# Replacements in a minibinder against a gamma-butyrobetaine hydroxylase-like N-terminal domain-containing protein

Target sequence: MSEPMPTLTRLERRQVDLHLTYDDGSEFTVSYDDLRHACPCAKCAPSRNDDETSKSLRRQVEALPPTKPTVRTVGNYALTFDWEDAGCSSGIYRFERLWALANRQDPDGGKPYVHGAW

Starting minibinder, 66 residues: SRERELEAMWRFFEKIMKAKGLSEKNIKDFKEIFENNSKLMSDEEDFFETMMDILKKMLRKNGLSL

Predicted complex (target, then binder):
Amino acid sequence: MSEPMPTLTRLERRQVDLHLTYDDGSEFTVSYDDLRHACPCAKCAPSRNDDETSKSLRRQVEALPPTKPTVRTVGNYALTFDWEDAGCSSGIYRFERLWALANRQDPDGGKPYVHGAW
Amino acid sequence: SRERELEAMWRFFEKIMKAKGLSEKNIKDFKEIFENNSKLMSDEEDFFETMMDILKKMLRKNGLSL
């Protein structure tokens, strides 16, 4: 597939998920649980290298209280989410990562976390 | 119109920031966030709520509160 990724044009924070709208008219939801489990920061990413630790991280995330995150843009390439005390707020989510999450695809692309990799 | 709503909302935030004595740099930084978020967050209440939270955090970092 060589078709370029569509551009995110609208984001709405709902009670337990984000609703995302793209410029090709497609619409998706990403639950806060899935968003938090997929945090790309150096503390969270290694937990997804292994199925057991990934399941443990998911359980931890699912036990967190419901909280709408504060959303900010990072340049023109990413978003951050501040969960306050209800999740890891260090992740920078590139729009490609959000697109993968929206489409129920592996946000890591099948690649394990490697220190110093991008 | 959306433009008029954004303008009114900006004036509301600007007035608060000036009254609290935030620096011109802080106000400029907040304005950049406001403008960028407005492009993605079309629901006015959701957008306002988000920007209010960001302002509260900015005030706390400067030893202030609403």
């Amino acid at each position: 597939m060589s078709e370029p990724m569509p551009t995110l044009t609208r984001l709405e924070r709902r009670q337990v998920d984000l609703h995302l709208t793209y410029d090709d008219g497609s619409e998706f939801t990403v639950s806060y649980d899935d968003l938090r489990h997929a945090c790309p920061c150096a503390k969270c990413a290694p937990s997804r290298n292994d199925d057991e630790t990934s399941k443990s991280l998911r359980r931890q995330v699912e036990a967190l209280p419901p909280t709408k995150p504060t959303v900010r843009t990072v340049g023109n390439y990413a978003l951050t989410f501040d969960w306050e005390d209800a999740g890891c707020s260090s992740g920078i989510y590139r729009f490609e990562r959000l697109w993968a999450l929206a489409n129920r695809q592996d946000p890591d692309g099948g690649k394990p976390y490697v220190h110093g990799a991008w | 119109s959306r433009e008029r709503e954004l303008e009114a909302m900006w004036r509301f935030f600007e007035k608060i920031m000036k009254a609290k004595g935030l620096s011109e740099k802080n106000i400029k930084d907040f304005k950049e966030i406001f403008e960028n978020n407005s492009k993605l967050m079309s629901d006015e209440e959701d957008f306002f709520e988000t920007m209010m939270d960001i302002l509260k955090k900015m005030l706390r970092k400067n030893g202030l509160s609403l």

All structures and binding outcomes here are computed predictions, not measurements.

## Lys57Tyr

Lys57Tyr is predicted to bind far more loosely than the starting design, our first incumbent. On the binder's third helix, Lys57 forms a salt bridge with target Asp82, hydrogen-bonds to Thr70 and rests against Glu84. The mutant cannot be docked reliably, plausibly because tyrosine offers this acidic patch no positive charge.

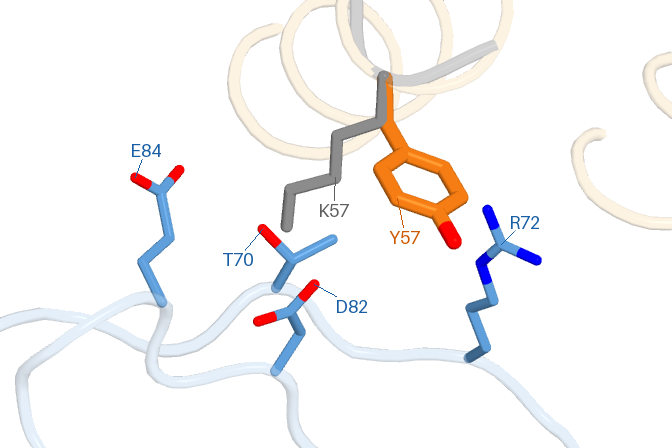
Lys57Tyr, laid onto the earlier design's pose near target Thr70, Asp82 and Glu84, with the old side chain gray, the new one orange and target residues blue. Throughout, dashed lines are the polar contacts of just the one model drawn; the text goes by what most predictions agree on, which may be fewer bonds.

## Glu49Gln

Applied to this binder, Glu49Gln is predicted to be detrimental to binding. Glu49, also on helix 3, forms a salt bridge with target Arg13, whereas glutamine only grazes it. The two side chains are nearly the same shape, so the lost charge is the likely cause.

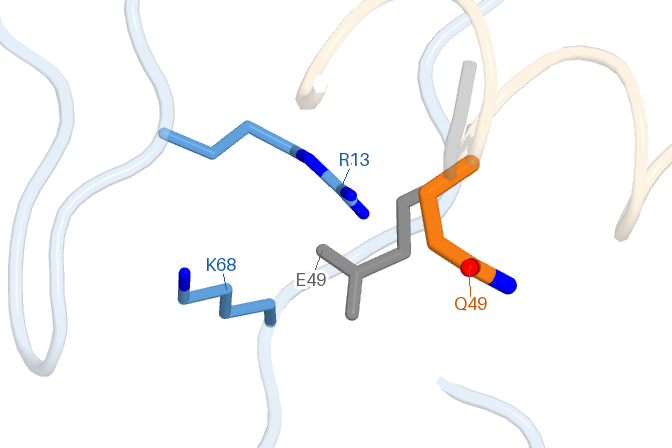
Glu49Gln with target Arg13 and Lys68.

## Asp53Glu

Asp53Glu is predicted to improve binding. Asp53 on helix 3 hardly reaches target Thr70. Glutamate lies against that threonine, hydrogen-bonds to it and adds a salt bridge to target Arg13. The extra methylene apparently brings the same charge within reach of useful partners. This mutant becomes the incumbent.

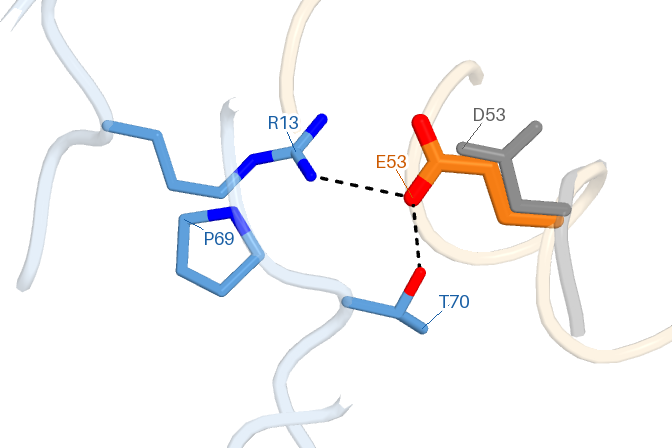
Asp53Glu with target Arg13, Pro69 and Thr70.

## Leu40Ile

The Leu40Ile change seems to do nothing for predicted binding. This helix 2 position keeps its main-chain hydrogen bond with target Leu11, while the side chain trades contact with target Leu8 and Thr9 for Leu79. Binder Asn37 also gains a bond to the target's Thr73 backbone. It looks like an even exchange, and Leu40 stays.

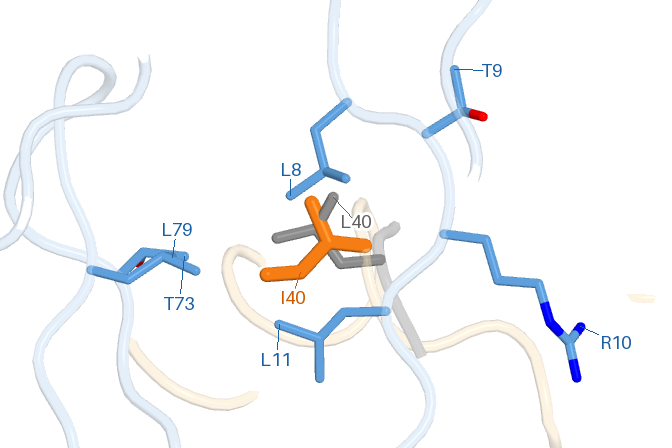
Leu40Ile with target Leu8, Thr9, Leu11 and Leu79.

## Lys57Leu

Lys57Leu is expected to disfavor complex formation, and strongly. The incumbent's lysine pairs with target Asp82, and with leucine there is no dependable model of the complex. An aliphatic side chain fares as poorly as an aromatic one, which points to a need for the charge. Lys57 stays.

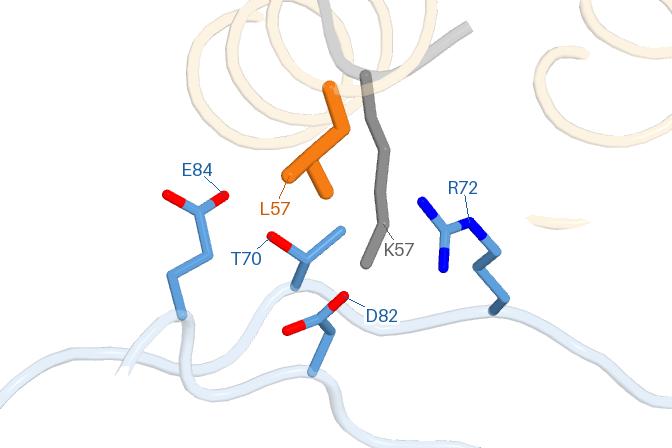
Lys57Leu with target Thr70, Asp82 and Glu84.

## Ile54Met

In predicted binding, Ile54Met is probably indistinguishable from the incumbent. Either side chain on helix 3 sits against target Thr70 and Arg72. Nearby, binder Thr50 gains contact with target Thr70 while binder Glu53 loses its hydrogen bond to it. The site seems tolerant of hydrophobic shape, and Ile54 is kept.

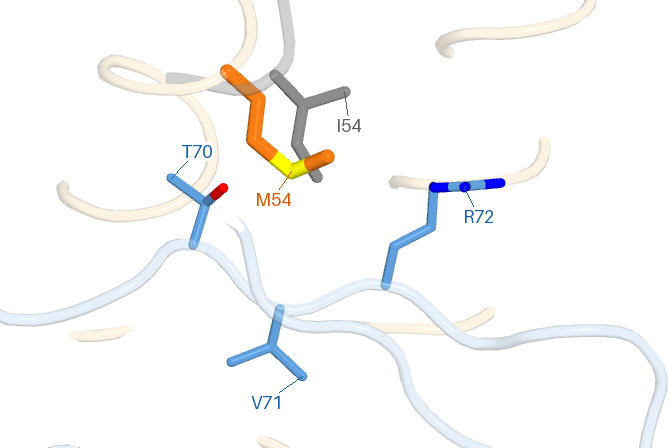
Ile54Met with target Thr70, Val71 and Arg72.

## Ile33Arg + Leu40Tyr + Glu53Gln + Ile54Asn

Together, these replacements are predicted to be very detrimental to binding. Some contacts grow: Tyr40 spreads onto target Arg10, Leu11 and Leu79, while Arg33 and Asn54 bond to the target backbone at Thr73 and Val71, respectively. But Arg33, on helix 2, puts a positive charge beside target Arg72, Gln53 gives up the salt bridge to target Arg13, and binder Thr50 loses its bond to that arginine too. The electrostatic costs may dominate, though no single replacement can be blamed.

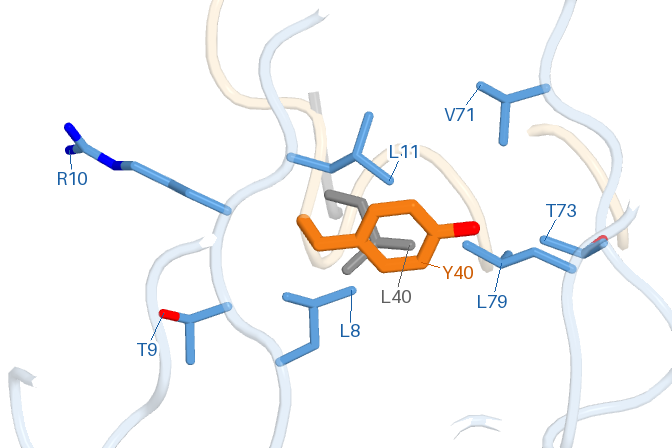
Leu40Tyr with target Leu8, Thr9, Arg10, Leu11 and Leu79.

## Ser42Asn + Asp46Tyr + Glu53Pro + Ile54Asn

This combination severely impairs modelled binding, and its placement on the target is uncertain. In the incumbent, Ser42 hydrogen-bonds to target Arg10, Asp46 and Glu53 both pair with Arg13, and Ile54 touches Thr70 and Arg72. Removing those acids could be enough, and proline may also distort helix 3, but the effects cannot be separated.

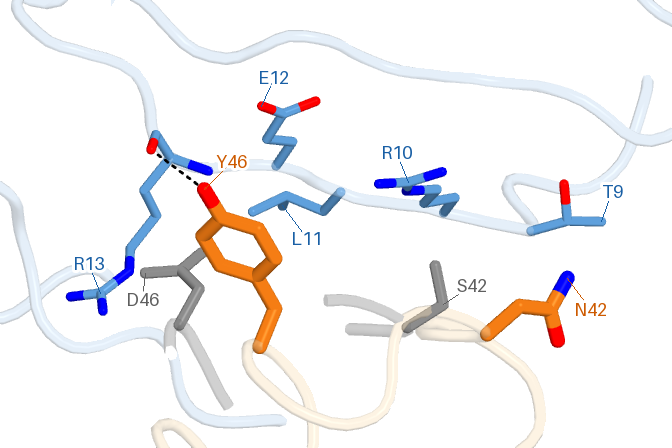
Asp46Tyr and Ser42Asn with target Arg10, Glu12 and Arg13.

## Glu49Arg

The Glu49Arg change seems to hurt predicted binding badly. The salt bridge to target Arg13 gives way to a glancing contact, and a new bond from binder Asn37 to the target's Thr73 backbone does not compensate. Reversing the charge costs more than neutralizing it, as one would expect beside an arginine.

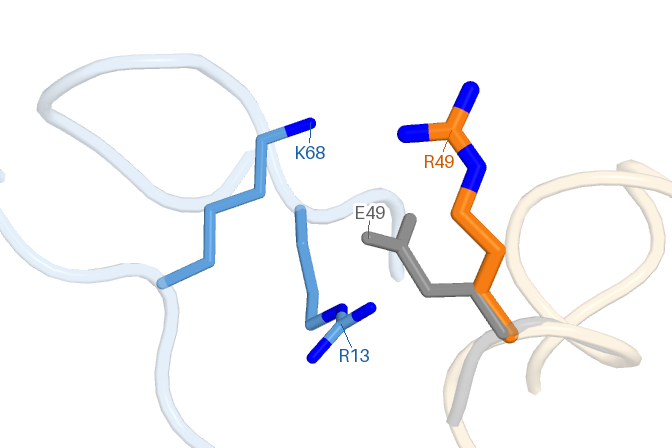
Glu49Arg with target Arg13 and Lys68.

## Ser42Trp

Ser42Trp is expected to favor complex formation. In the loop between binder helices 2 and 3, serine hydrogen-bonds to target Arg10. Tryptophan instead lies against Arg10 and bonds to the backbone of target Thr9. An indole is a good partner for arginine, though that need not be the reason for the gain. Trp42 joins Glu53 in the incumbent.

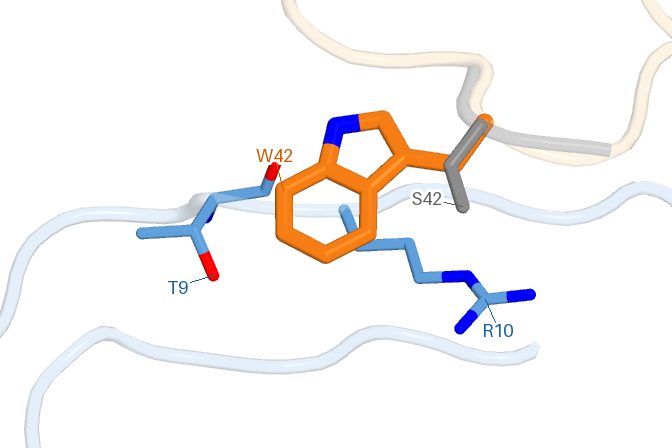
Ser42Trp with target Thr9 and Arg10.

## Ile54Trp

Ile54Trp is computed to bind about as tightly as the incumbent. Tryptophan keeps the contacts with target Thr70 and Arg72, extends onto Val71 and hydrogen-bonds to its backbone. Binder Asn36, Met41 and Lys57 gain contacts too, and binder Asp43 no longer sits close to the like-charged target Glu12. The contacts do not explain why all this brings no gain. Ile54 remains.

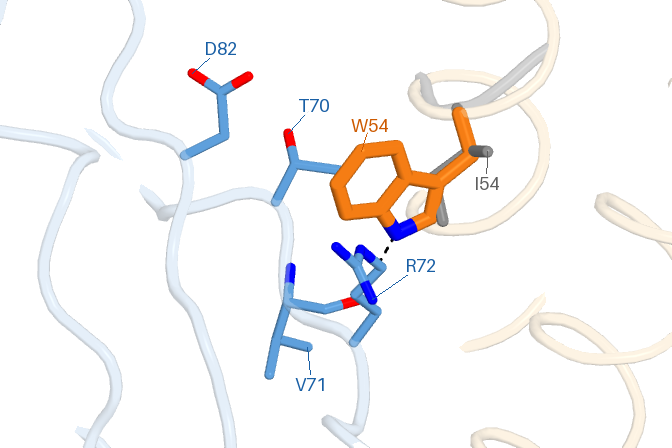
Ile54Trp with target Thr70, Val71 and Arg72.

## Trp42Thr

Applied to this binder, Trp42Thr is predicted to be neutral. Threonine swaps the indole's packing for a hydrogen bond to target Arg10, and the close approach of binder Asp43 to target Glu12 again disappears. An aromatic ring thus seems dispensable, although serine made a similar bond and fared worse than tryptophan. The incumbent keeps Trp42.

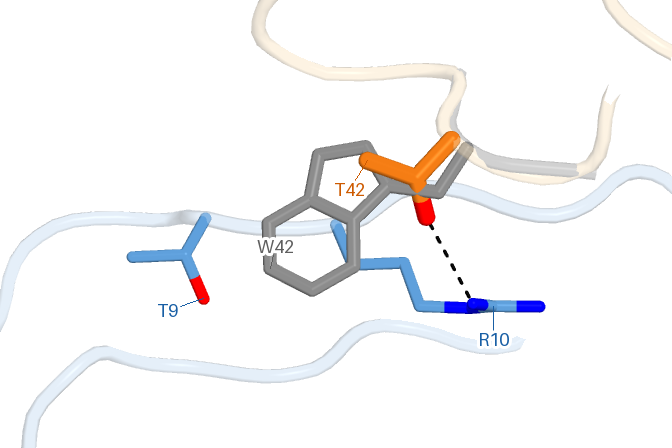
Trp42Thr with target Thr9 and Arg10.

## Lys39Glu

Lys39Glu is predicted to impair binding. Both side chains, on helix 2, merely brush target Thr9, so direct contacts do not account for the loss. Longer-range electrostatics or an effect on the binder's own helix could be responsible. Lys39 stays.

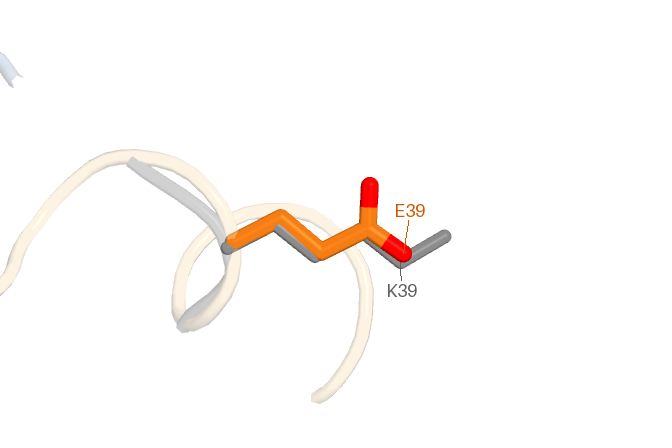
Lys39Glu, with no target residue near enough to be drawn.

## Met41Tyr + Asp46Glu + Thr50Glu + Lys57His

These replacements seem to hurt predicted binding greatly, leaving no trustworthy bound arrangement. Binder Met41, Asp46 and Thr50 all engage target Arg13 in the incumbent, and Lys57 pairs with Asp82. Longer side chains may crowd the arginine, while a mostly neutral histidine is a poor substitute for lysine. Either could explain the result.

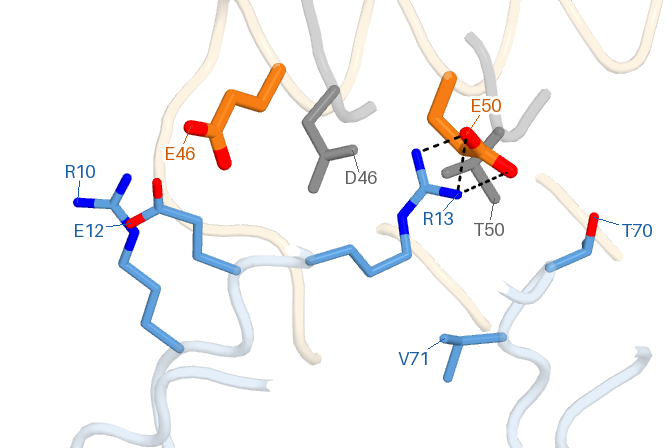
Asp46Glu and Thr50Glu with target Glu12, Arg13 and Thr70.

## Leu40Ala + Asp43Asn + Asp46Ile + Glu53Leu

This set is expected to disfavor complex formation heavily, and no convincing docked model emerges. Asn43 removes a negative charge near target Glu12, but Ala40 shortens the side chain that covered target Leu8 and Thr9, and Ile46 and Leu53 cannot form salt bridges with target Arg13. Those losses plausibly outweigh any relief.

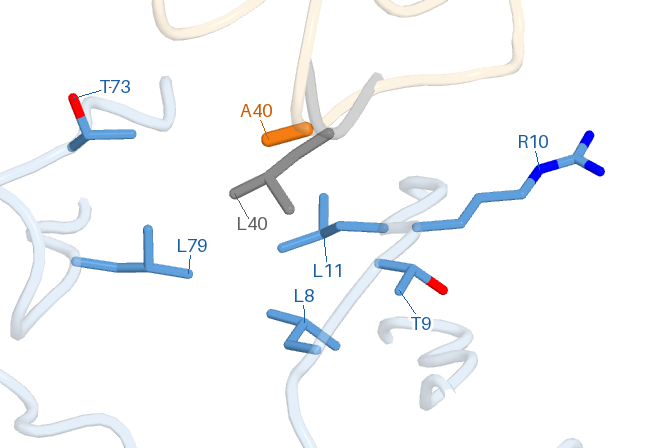
Leu40Ala, laid onto the earlier design's pose, with target Leu8, Thr9, Leu11 and Leu79.

## Glu7Arg + Asn37Met + Asp43Asn + Ile54Trp

This mutant is predicted to bind more tightly than the incumbent. Met37 on helix 2 exchanges asparagine's bond to the target's Val71 backbone for packing against Val71 and Arg72. Trp54 covers target Thr70 through Arg72 and bonds to that same Val71 backbone. In the loop, Asn43 removes the like-charge pairing with target Glu12, while position 7 on helix 1 has no lasting target contact before or after. Binder Asn36 gains a hydrogen bond to target Thr73, and binder Lys57 settles against Thr70 and Asp82.

Ile54Trp alone was neutral, so the gain appears to need at least one of its companions, though we cannot say which. All four enter the incumbent.

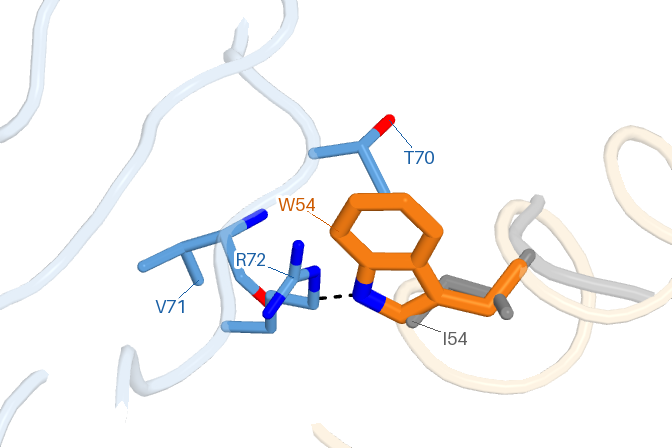
Ile54Trp with target Thr70, Val71 and Arg72.

## Trp42Ile + Glu49Asp + Glu53Leu + Lys57Leu

Applied together, these replacements are predicted to be highly detrimental. Ile42 still touches target Arg10, and Leu53 and Leu57 still touch target Thr70 and Asp82, respectively. However, the shorter Asp49 and uncharged Leu53 lose their salt bridges to target Arg13, and Leu57 loses those to Asp82 and Glu84. Packing apparently cannot stand in for the ion pairs, though the individual costs are unresolved.

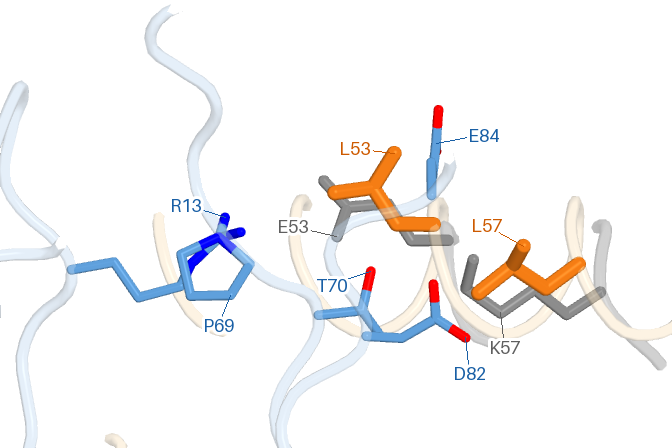
Glu53Leu and Lys57Leu with target Arg13, Thr70, Asp82 and Glu84.

## Ile33Ser

Ile33Ser is expected to weaken binding. Ile33 rests against target Arg72, which serine scarcely reaches. Binder Trp54 also loses its packing with target Val71, and binder Lys57 with Thr70, suggesting that the isoleucine helps seat this side of the interface. Ile33 stays.

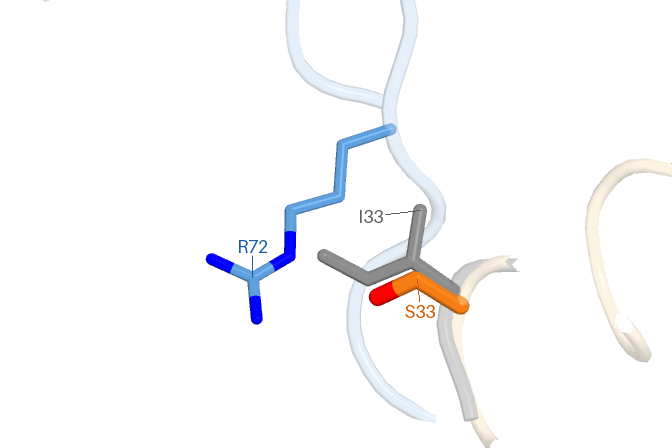
Ile33Ser with target Arg72.

## The final design and what the target wants

The best design carries Glu7Arg + Asn37Met + Ser42Trp + Asp43Asn + Asp53Glu + Ile54Trp. It is predicted to bind far better than the start, with a confidently modelled interface.

Final sequence: SRERELRAMWRFFEKIMKAKGLSEKNIKDFKEIFENMSKLMWNEEDFFETMMEWLKKMLRKNGLSL

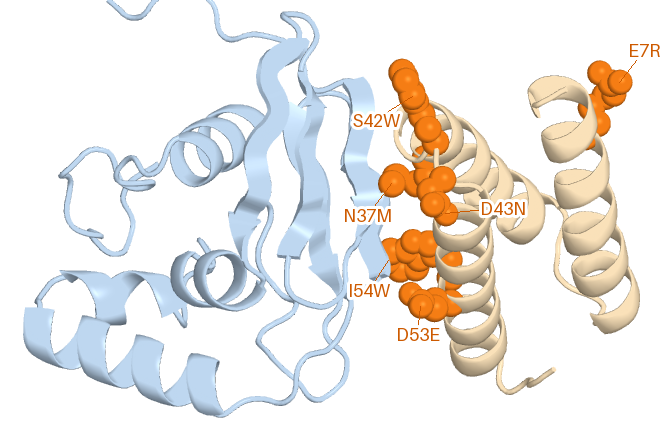
The final complex, with the target pale blue, the binder pale orange and side chains that differ from the start as orange spheres.

The predictions favor well-placed charges on binder helix 3. Target Arg13 is held by binder Asp46, Glu49 and Glu53, supported by Thr50 and Met41. Position 49 prefers its negative charge, and position 53 prefers glutamate's reach to aspartate's. Target Asp82 and Glu84 want Lys57, since every mutant lacking it is predicted to bind far worse.

Along target Thr70 to Thr73, the predictions favor hydrophobic packing from binder Ile33, Met37 and Trp54, with a hydrogen bond from Asn36, although isoleucine and methionine also served at 54. Along target Leu8 to Leu11, binder position 40 pairs through its main chain and accepts leucine or isoleucine, while tryptophan or threonine at 42 suits target Arg10. A neutral residue at binder position 43, near target Glu12, is reasonable but untested alone.

The modelled results argue against stripping the acids around target Arg13, facing it with a positive charge, replacing binder Lys57 with an uncharged residue, shrinking binder Ile33 to serine or putting glutamate at binder position 39. Extra contact by itself is no guarantee of a predicted gain.